Antibody Fv variants against a bacterial HEPN domain-containing protein

Target, the HEPN domain-containing protein: MTNIEYWLTSSKDDFDTTEKLFASKKYNHSLFFVHLALEKILKAIIVSKTNKPALPIHDLVRLAESVILKLSEEEKIQLAEISTFNVAARYDDYKLQFYKKATLDYATKWIEIAKKLYSRFEKLI

Starting Fv: VH: EVQLVESGGGLVQPGGSLRLSCAASGFTFSDSSMNWVRQAPGKGLEWVSQILGIFNLTYYADSVKGRFTISRDNAKNSLSLQMNSLRDEDTAVYYCARDTYGGDPAGIGVWGQGTTVTVSS VL: DIQMTQSPSSVSASVGDRVTITCRASQGISDNLAWYQQKPGKAPKFLIYAADNLQSGVPSRFSGSGSGTDFTLTISSLQPEDFATYYCLQHDDEPRTFGGGTKVEIK

Folding the sequences together gives this model.
Amino acid sequence: MTNIEYWLTSSKDDFDTTEKLFASKKYNHSLFFVHLALEKILKAIIVSKTNKPALPIHDLVRLAESVILKLSEEEKIQLAEISTFNVAARYDDYKLQFYKKATLDYATKWIEIAKKLYSRFEKLI
Amino acid sequence: EVQLVESGGGLVQPGGSLRLSCAASGFTFSDSSMNWVRQAPGKGLEWVSQILGIFNLTYYADSVKGRFTISRDNAKNSLSLQMNSLRDEDTAVYYCARDTYGGDPAGIGVWGQGTTVTVSS
Amino acid sequence: DIQMTQSPSSVSASVGDRVTITCRASQGISDNLAWYQQKPGKAPKFLIYAADNLQSGVPSRFSGSGSGTDFTLTISSLQPEDFATYYCLQHDDEPRTFGGGTKVEIK
């Protein structure tokens, strides 16, 4: 399995985890994994285009900007919001606030946005 | 232009079955979460069911659980509601409706004109 | 289930009047509240999302406010086309639930 294939497989596993957690009404955890899926596809693009290890960061906008020069303003705003899902899940104070924010409707909206972004990024590999 | 057109309403006896359809156009149907909402004569709105645009998950009001089944056919841009074991209280106008997503806050944004179901002996 | 208590159930008003409609949720719903207008024989029309944001094409005389449990729809100067029934909808948790409606009638 190539390094790029590893990142892609791991990203698709995170999407599967996203779906299972969503179905169990664990919306905050589901959003955490959709972030991881996007992070890993972006890291696959970085490896594909540079032949160097991806930056060890979680910020999706910074990852995307390192290899994708043409993000719309809407896409930047979307990736910035999705990047918060990682931070919110890691700290106890933010966990409670995020748990309340992560309703069915909020999670549905952001996972749909993430799926569209993922589909676009997948085509760049 | 976004349009939702319901069909399949009619008169049915208690205990009977009926299948409602909704033809969608003017948007990417497969990405959209869809709803059925009903309104009994002279009464308020009641949310009935939802099917998400993601994961094909479905949700139902308690009053219809086990009797109604929401489904979609993305190839035909069609939403359906299979209604079994119908009761007098199911008499209503049934609206097909689309959620608002894609940057805007959630809510039920677009509605059809409704189809009437009458459950009567 | 989140109960939405809408008041008043009806109001009689004249053109030019200010009309205020309230919805109260049985638990905190943040700003996950929408408002709808419905005229007889017609489908509901989406007016306000996220408690206080006007949907595109909605006249500026409509405004929404509130957060948590208490929400208000205001029509600042009632017009002839505003005579209708108004509903709130919470979408914070399933099942989604509507308020009982407020009928705005000609005095």

The site is mostly helical and joins two stretches of the target, Thr18 to Lys25 and Thr103 to Lys116. Phe22, Ala23, Leu104 and Ile111 offer nonpolar surface, while Glu19, Lys25, Asp105, Lys109, Glu112, Lys115 and Lys116 carry charge. Binder residues are marked HC for the heavy chain or LC for the light chain, and are numbered sequentially along each. Every structure and outcome described here is computed, and none is measured.

Each variant is built on the template, meaning the best design so far, and compared with it. The first combines HC Leu52Asp and HC Asp104Arg. In the starting design, HC Leu52 in CDR-H2 rests against target Phe22, and HC Asp104 in CDR-H3 only grazes target Lys109. Predicted affinity decreases sharply, and no reliable bound arrangement emerges. A carboxylate beside a phenyl ring and an arginine beside a lysine are both plausible liabilities, but this pair cannot separate them.

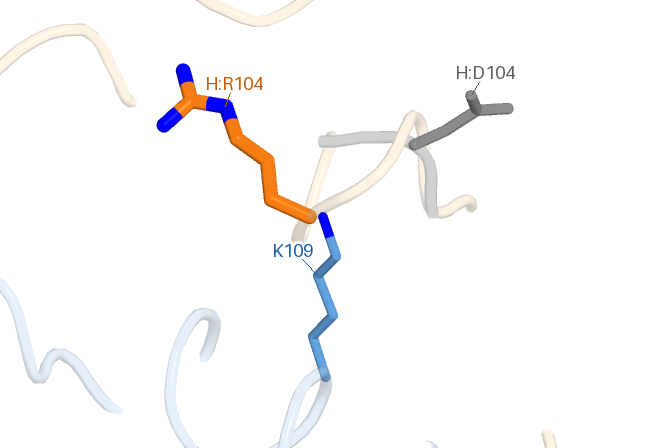
HC Asp104Arg is overlaid on the template pose near target Lys109, with the old side chain gray, the new one orange and target residues blue. The close-ups each come from a single predicted structure, whose polar contacts are dashed; the text counts only contacts that most of the models share.

LC Glu94Pro replaces a CDR-L3 glutamate that forms a salt bridge with target Lys25. Predicted affinity increases, and this variant becomes the template. The proline lies against target Leu104, which HC Leu52 now reaches as well. Covering this leucine may be worth more than the salt bridge, since surface ion pairs compete with water, and proline may also steady the loop.

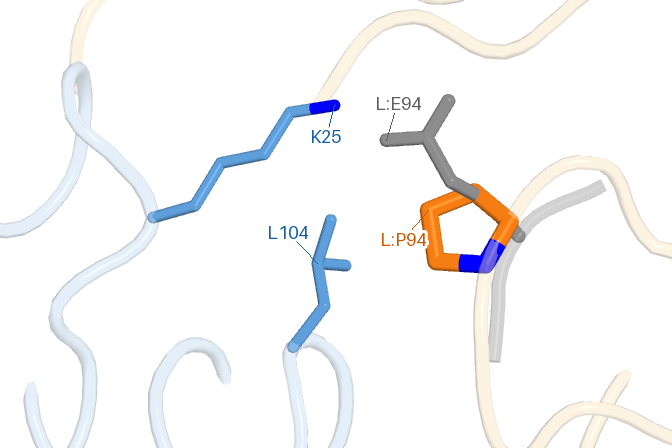
LC Glu94Pro is shown with target Lys25 and Leu104.

Next comes HC Gln50Trp, at a CDR-H2 position in marginal contact with target Leu104 and Asp105. The result is a large decrease in predicted affinity, with the Fv no longer placed with confidence. The rigid indole probably needs more room than the glutamine leaves.

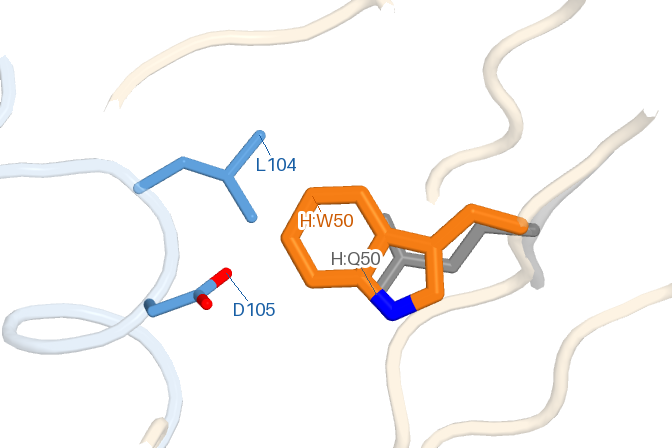
HC Gln50Trp is overlaid on the template pose beside target Leu104 and Asp105.

LC Arg96Gly removes the CDR-L3 side chain that forms a salt bridge with target Asp105. Predicted affinity decreases steeply, and the modelled complex becomes uncertain. Glycine offers neither charge nor reach, so the target carboxylate likely loses a partner that helps it tolerate being covered.

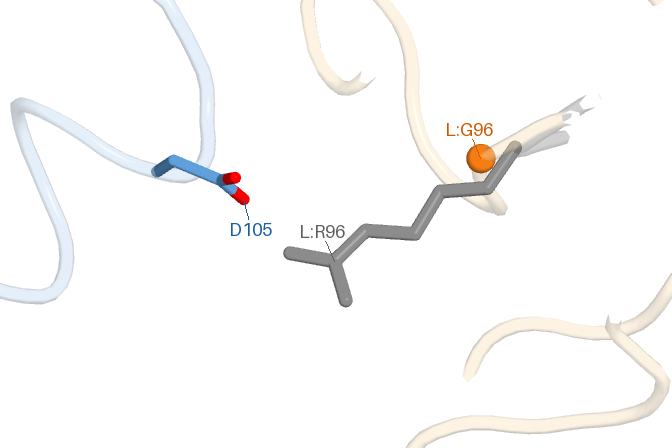
LC Arg96Gly is shown with target Asp105.

In CDR-H2, HC Phe55Leu alters a residue whose ring contacts target Thr18, Glu19, Phe22 and Ile111. A large decrease in predicted affinity follows, and there is no dependable pose to inspect. Leucine is still hydrophobic, which suggests that spanning both stretches of the target depends on the broad, flat shape of phenylalanine.

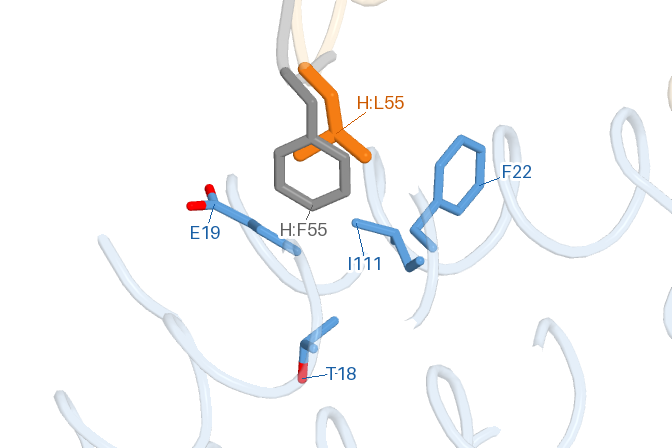
HC Phe55Leu appears among target Thr18, Glu19, Phe22 and Ile111.

HC Pro105Asp changes a CDR-H3 proline that sits against target Asp105, Tyr106 and Lys109. Predicted affinity decreases greatly, and the binding geometry is unresolved. Repulsion between the new carboxylate and target Asp105 is a reasonable explanation, despite the nearby lysine.

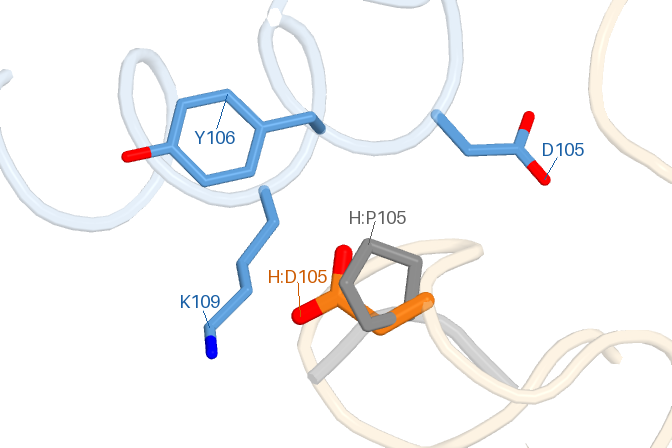
HC Pro105Asp is overlaid on the template pose with target Asp105, Tyr106 and Lys109.

LC Arg96Trp puts a large aromatic group in place of the arginine paired with target Asp105. Here predicted affinity decreases sharply, leaving no trustworthy pose. With glycine and tryptophan both faring badly, the likely requirement is the arginine's charge and hydrogen bonding, which bulk cannot supply.

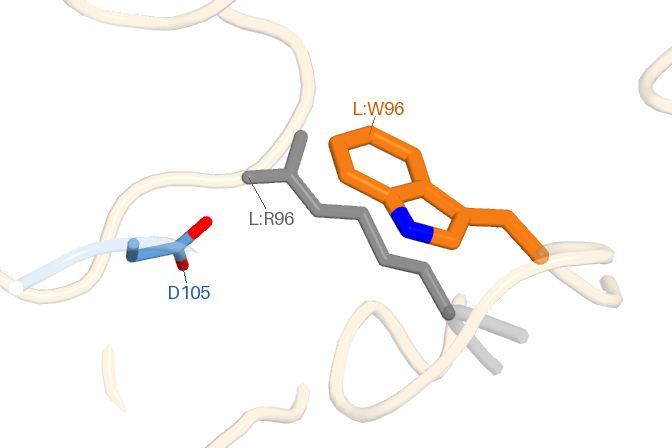
LC Arg96Trp is shown beside target Asp105.

HC Ser33Ala removes the hydroxyl from a CDR-H1 residue that brushes target Thr108. Predicted affinity decreases. The alanine makes only a faint contact with target Glu112, and HC Leu52 loses its contact with target Leu104. The serine may help position neighboring loops, though its own sparse contacts do not explain the result.

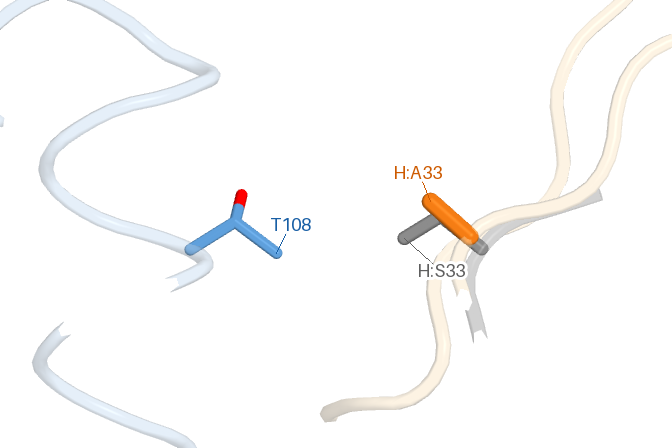
HC Ser33Ala is shown with target Thr108.

HC Ile54His changes a CDR-H2 side chain nestled among target Phe22, Thr108, Ile111 and Glu112. The variant shows a large decrease in predicted affinity and cannot be positioned reliably on the target. A flat, polar imidazole is probably a poor substitute for a branched hydrocarbon against target Phe22 and Ile111.

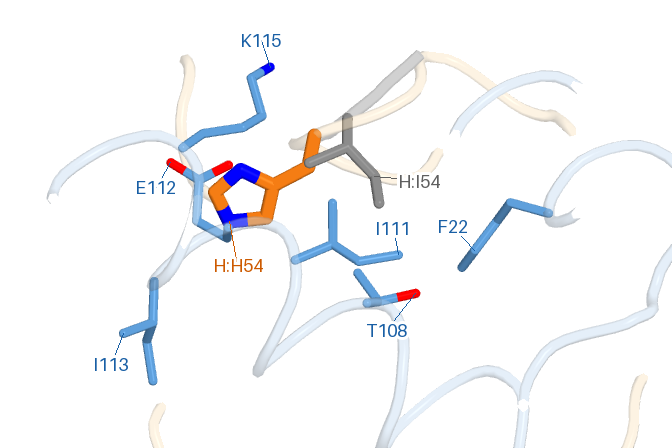
HC Ile54His is overlaid on the template pose among target residues including Phe22, Thr108, Ile111 and Glu112.

HC Pro105Leu returns to the proline touching target Asp105, Tyr106 and Lys109. This mutation decreases predicted affinity. The leucine retains only a glancing contact with target Lys109; elsewhere, HC Asp31 gains packing against target Lys116 and HC Leu52 parts from target Leu104. The longer side chain seems to fit this part of the loop less well than the compact ring.

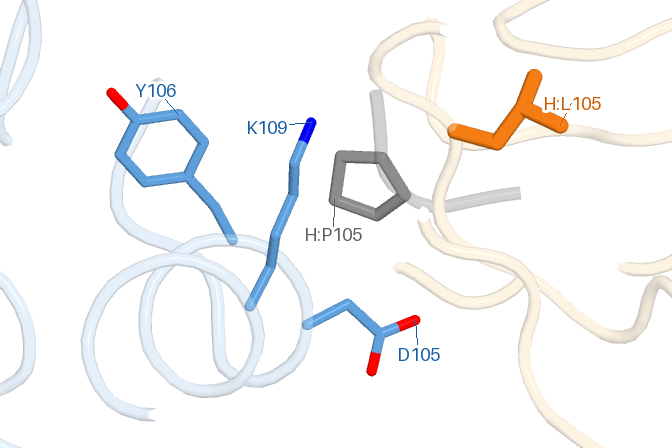
HC Pro105Leu is shown with target Asp105, Tyr106 and Lys109.

HC Leu57Phe and LC His91Tyr are introduced together. In the template, which still carries only LC Glu94Pro, HC Leu57 in CDR-H2 contacts target Phe22 and Ala23, and LC His91 in CDR-L3 hydrogen bonds to target Asp105. Predicted affinity decreases by a wide margin. The phenylalanine keeps the leucine's partners, but the tyrosine loses the hydrogen bond and scarcely meets target Asp105.

The heavy chain's contacts also shift. HC Ser33 gains a hydrogen bond to target Glu112, HC Leu52 trades target Leu104 for Thr108, and HC Asp31 leaves both target Glu112 and its salt bridge with target Lys116. The larger rings may displace the Fv, but neither mutation can be blamed alone.

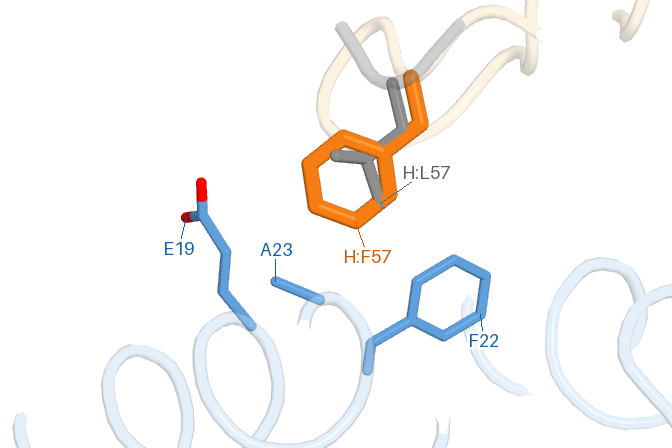
HC Leu57Phe appears with target Glu19, Phe22 and Ala23.

Another pair is HC Gly53Lys with LC Asp92Tyr. The CDR-H2 glycine has no consistent target contact, and the CDR-L3 aspartate just reaches target Thr103. Predicted affinity increases, and both mutations enter the template. HC Lys53 lies along target Thr108 and Glu112 and forms a salt bridge with the latter, while LC Tyr92 rests on target Thr103. HC Asp104 also gains a salt bridge to target Lys109, and HC Pro105 loses contact with target Tyr106. The added charge pairing and packing could each contribute, and the share due to each mutation is unknown.

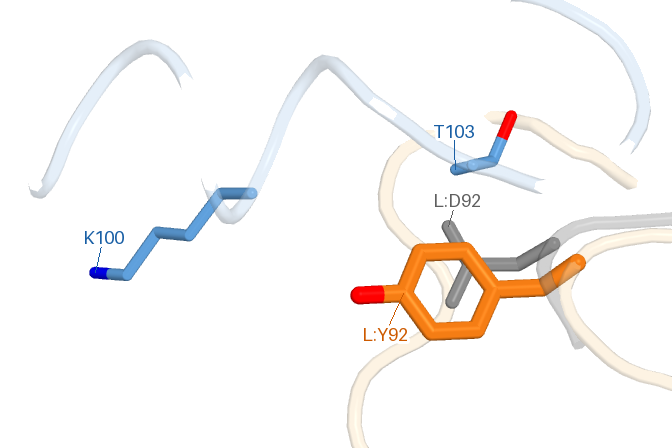
LC Asp92Tyr is shown with target Lys100 and Thr103.

HC Pro105Ser replaces the proline, which in this template contacts target Asp105 and Lys109. The outcome is an increase in predicted affinity, so the serine is carried forward. It touches target Asp105 only lightly, but HC Tyr101 now hydrogen bonds to that residue's backbone and packs against both it and target Lys109. HC Asp99 also no longer sits close to the like charge of target Asp105. A small, uncharged residue without proline's backbone constraint may let CDR-H3 settle better, avoiding the charge of aspartate and the bulk of leucine, although those were tried on an earlier template.

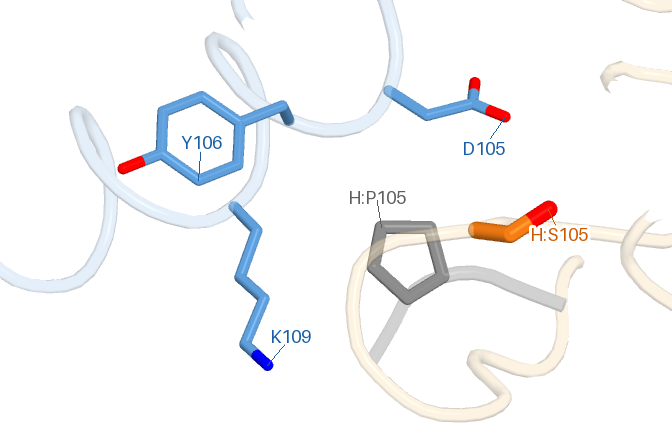
HC Pro105Ser is shown with target Asp105, Tyr106 and Lys109.

HC Asp31Tyr is then combined with HC Ser105His. The CDR-H1 aspartate forms a salt bridge with target Lys116 while lying near the like-charged target Glu112, and the serine skims target Asp105. Predicted affinity decreases greatly. The tyrosine packs against target Lys116 with no charge to pair, and the histidine finds no steady partner. HC Tyr101 loses its hydrogen bond and packing with target Asp105, and HC Gly103 loses its backbone hydrogen bond to target Lys109. The histidine may unsettle CDR-H3, but the lost salt bridge could matter too.

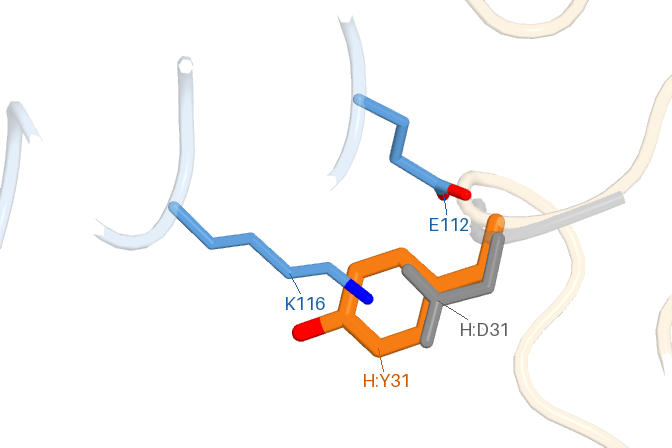
HC Asp31Tyr appears with target Glu112 and Lys116.

HC Lys53Arg and LC Asp93Glu each keep a charge while lengthening the side chain. In the template, HC Lys53 contacts target Thr108 and pairs with target Glu112, and LC Asp93 in CDR-L3 forms a salt bridge with target Lys25. There is a large decrease in predicted affinity. The arginine preserves the lysine's contacts, whereas the glutamate has no stable contact with the target. This points toward the lost bridge to target Lys25, though a cost from the arginine cannot be excluded.

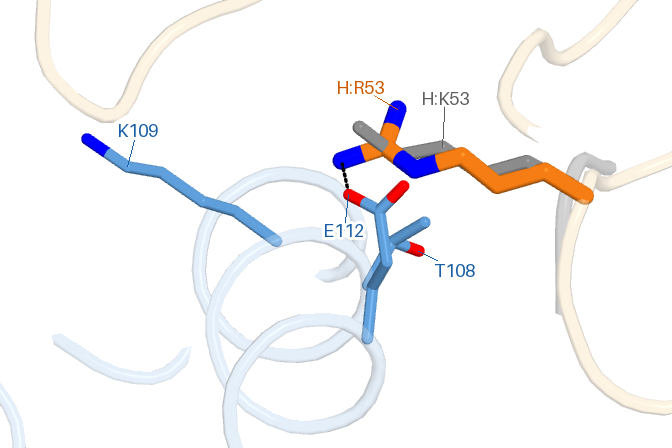
HC Lys53Arg is shown with target Thr108, Lys109 and Glu112.

HC Leu52Asp is now made alone, at the leucine resting against target Phe22. Predicted affinity decreases sharply, and no convincing complex is obtained. The likely cost is stripping water from a charged group to place it against a nonpolar ring. This mutation could therefore account for the first variant's result, while the effect of HC Asp104Arg remains unknown.

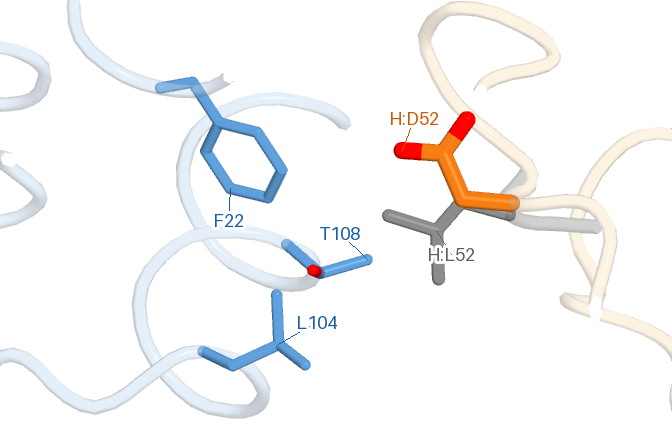
HC Leu52Asp is overlaid on the template pose with target Phe22, Leu104 and Thr108.

The best design overall carries HC Gly53Lys, HC Pro105Ser, LC Asp92Tyr and LC Glu94Pro, and its predicted affinity shows a large increase over the start, with a confidently modelled interface.

Its sequence: VH: EVQLVESGGGLVQPGGSLRLSCAASGFTFSDSSMNWVRQAPGKGLEWVSQILKIFNLTYYADSVKGRFTISRDNAKNSLSLQMNSLRDEDTAVYYCARDTYGGDSAGIGVWGQGTTVTVSS VL: DIQMTQSPSSVSASVGDRVTITCRASQGISDNLAWYQQKPGKAPKFLIYAADNLQSGVPSRFSGSGSGTDFTLTISSLQPEDFATYYCLQHYDPPRTFGGGTKVEIK

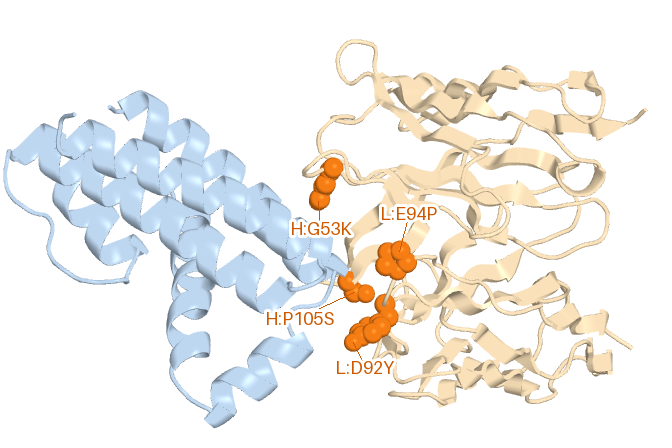
The whole final complex is shown with the target pale blue, the binder pale orange and the side chains that differ from the start as orange spheres.

Against this target, the predictions favor a hydrophobic CDR-H2 gathered around target Phe22, with aliphatic side chains at HC Leu52, Ile54 and Leu57 and an aromatic ring at HC Phe55. They also favor the compact, nonpolar LC Pro94 over glutamate beside target Leu104.

Around that packing, the favored design matches the target's charges: HC Lys53 with target Glu112, HC Asp31 with target Lys116, HC Asp104 with target Lys109, and LC Asp93 with target Lys25. A small, neutral serine is preferred at HC position 105, apparently for what it allows its neighbors to do. HC Tyr101, the backbone of HC Ala106 and LC His91 hydrogen bond with target Asp105, the backbone of HC Gly103 with target Lys109, and HC Asp104 with target Trp110. LC Arg96 is worth keeping because both replacements greatly decrease predicted affinity, although its salt bridge, like the packing of LC Tyr92, is not among the final model's main contacts.

The predictions disfavor polar or charged residues in the CDR-H2 hydrophobic cluster, leucine for the ring at HC position 55, tryptophan at HC position 50, alanine at HC position 33, and acidic or bulky residues at HC position 105. Even mutations that preserve charge call for caution, since a salt bridge can depend on side-chain length as well as sign.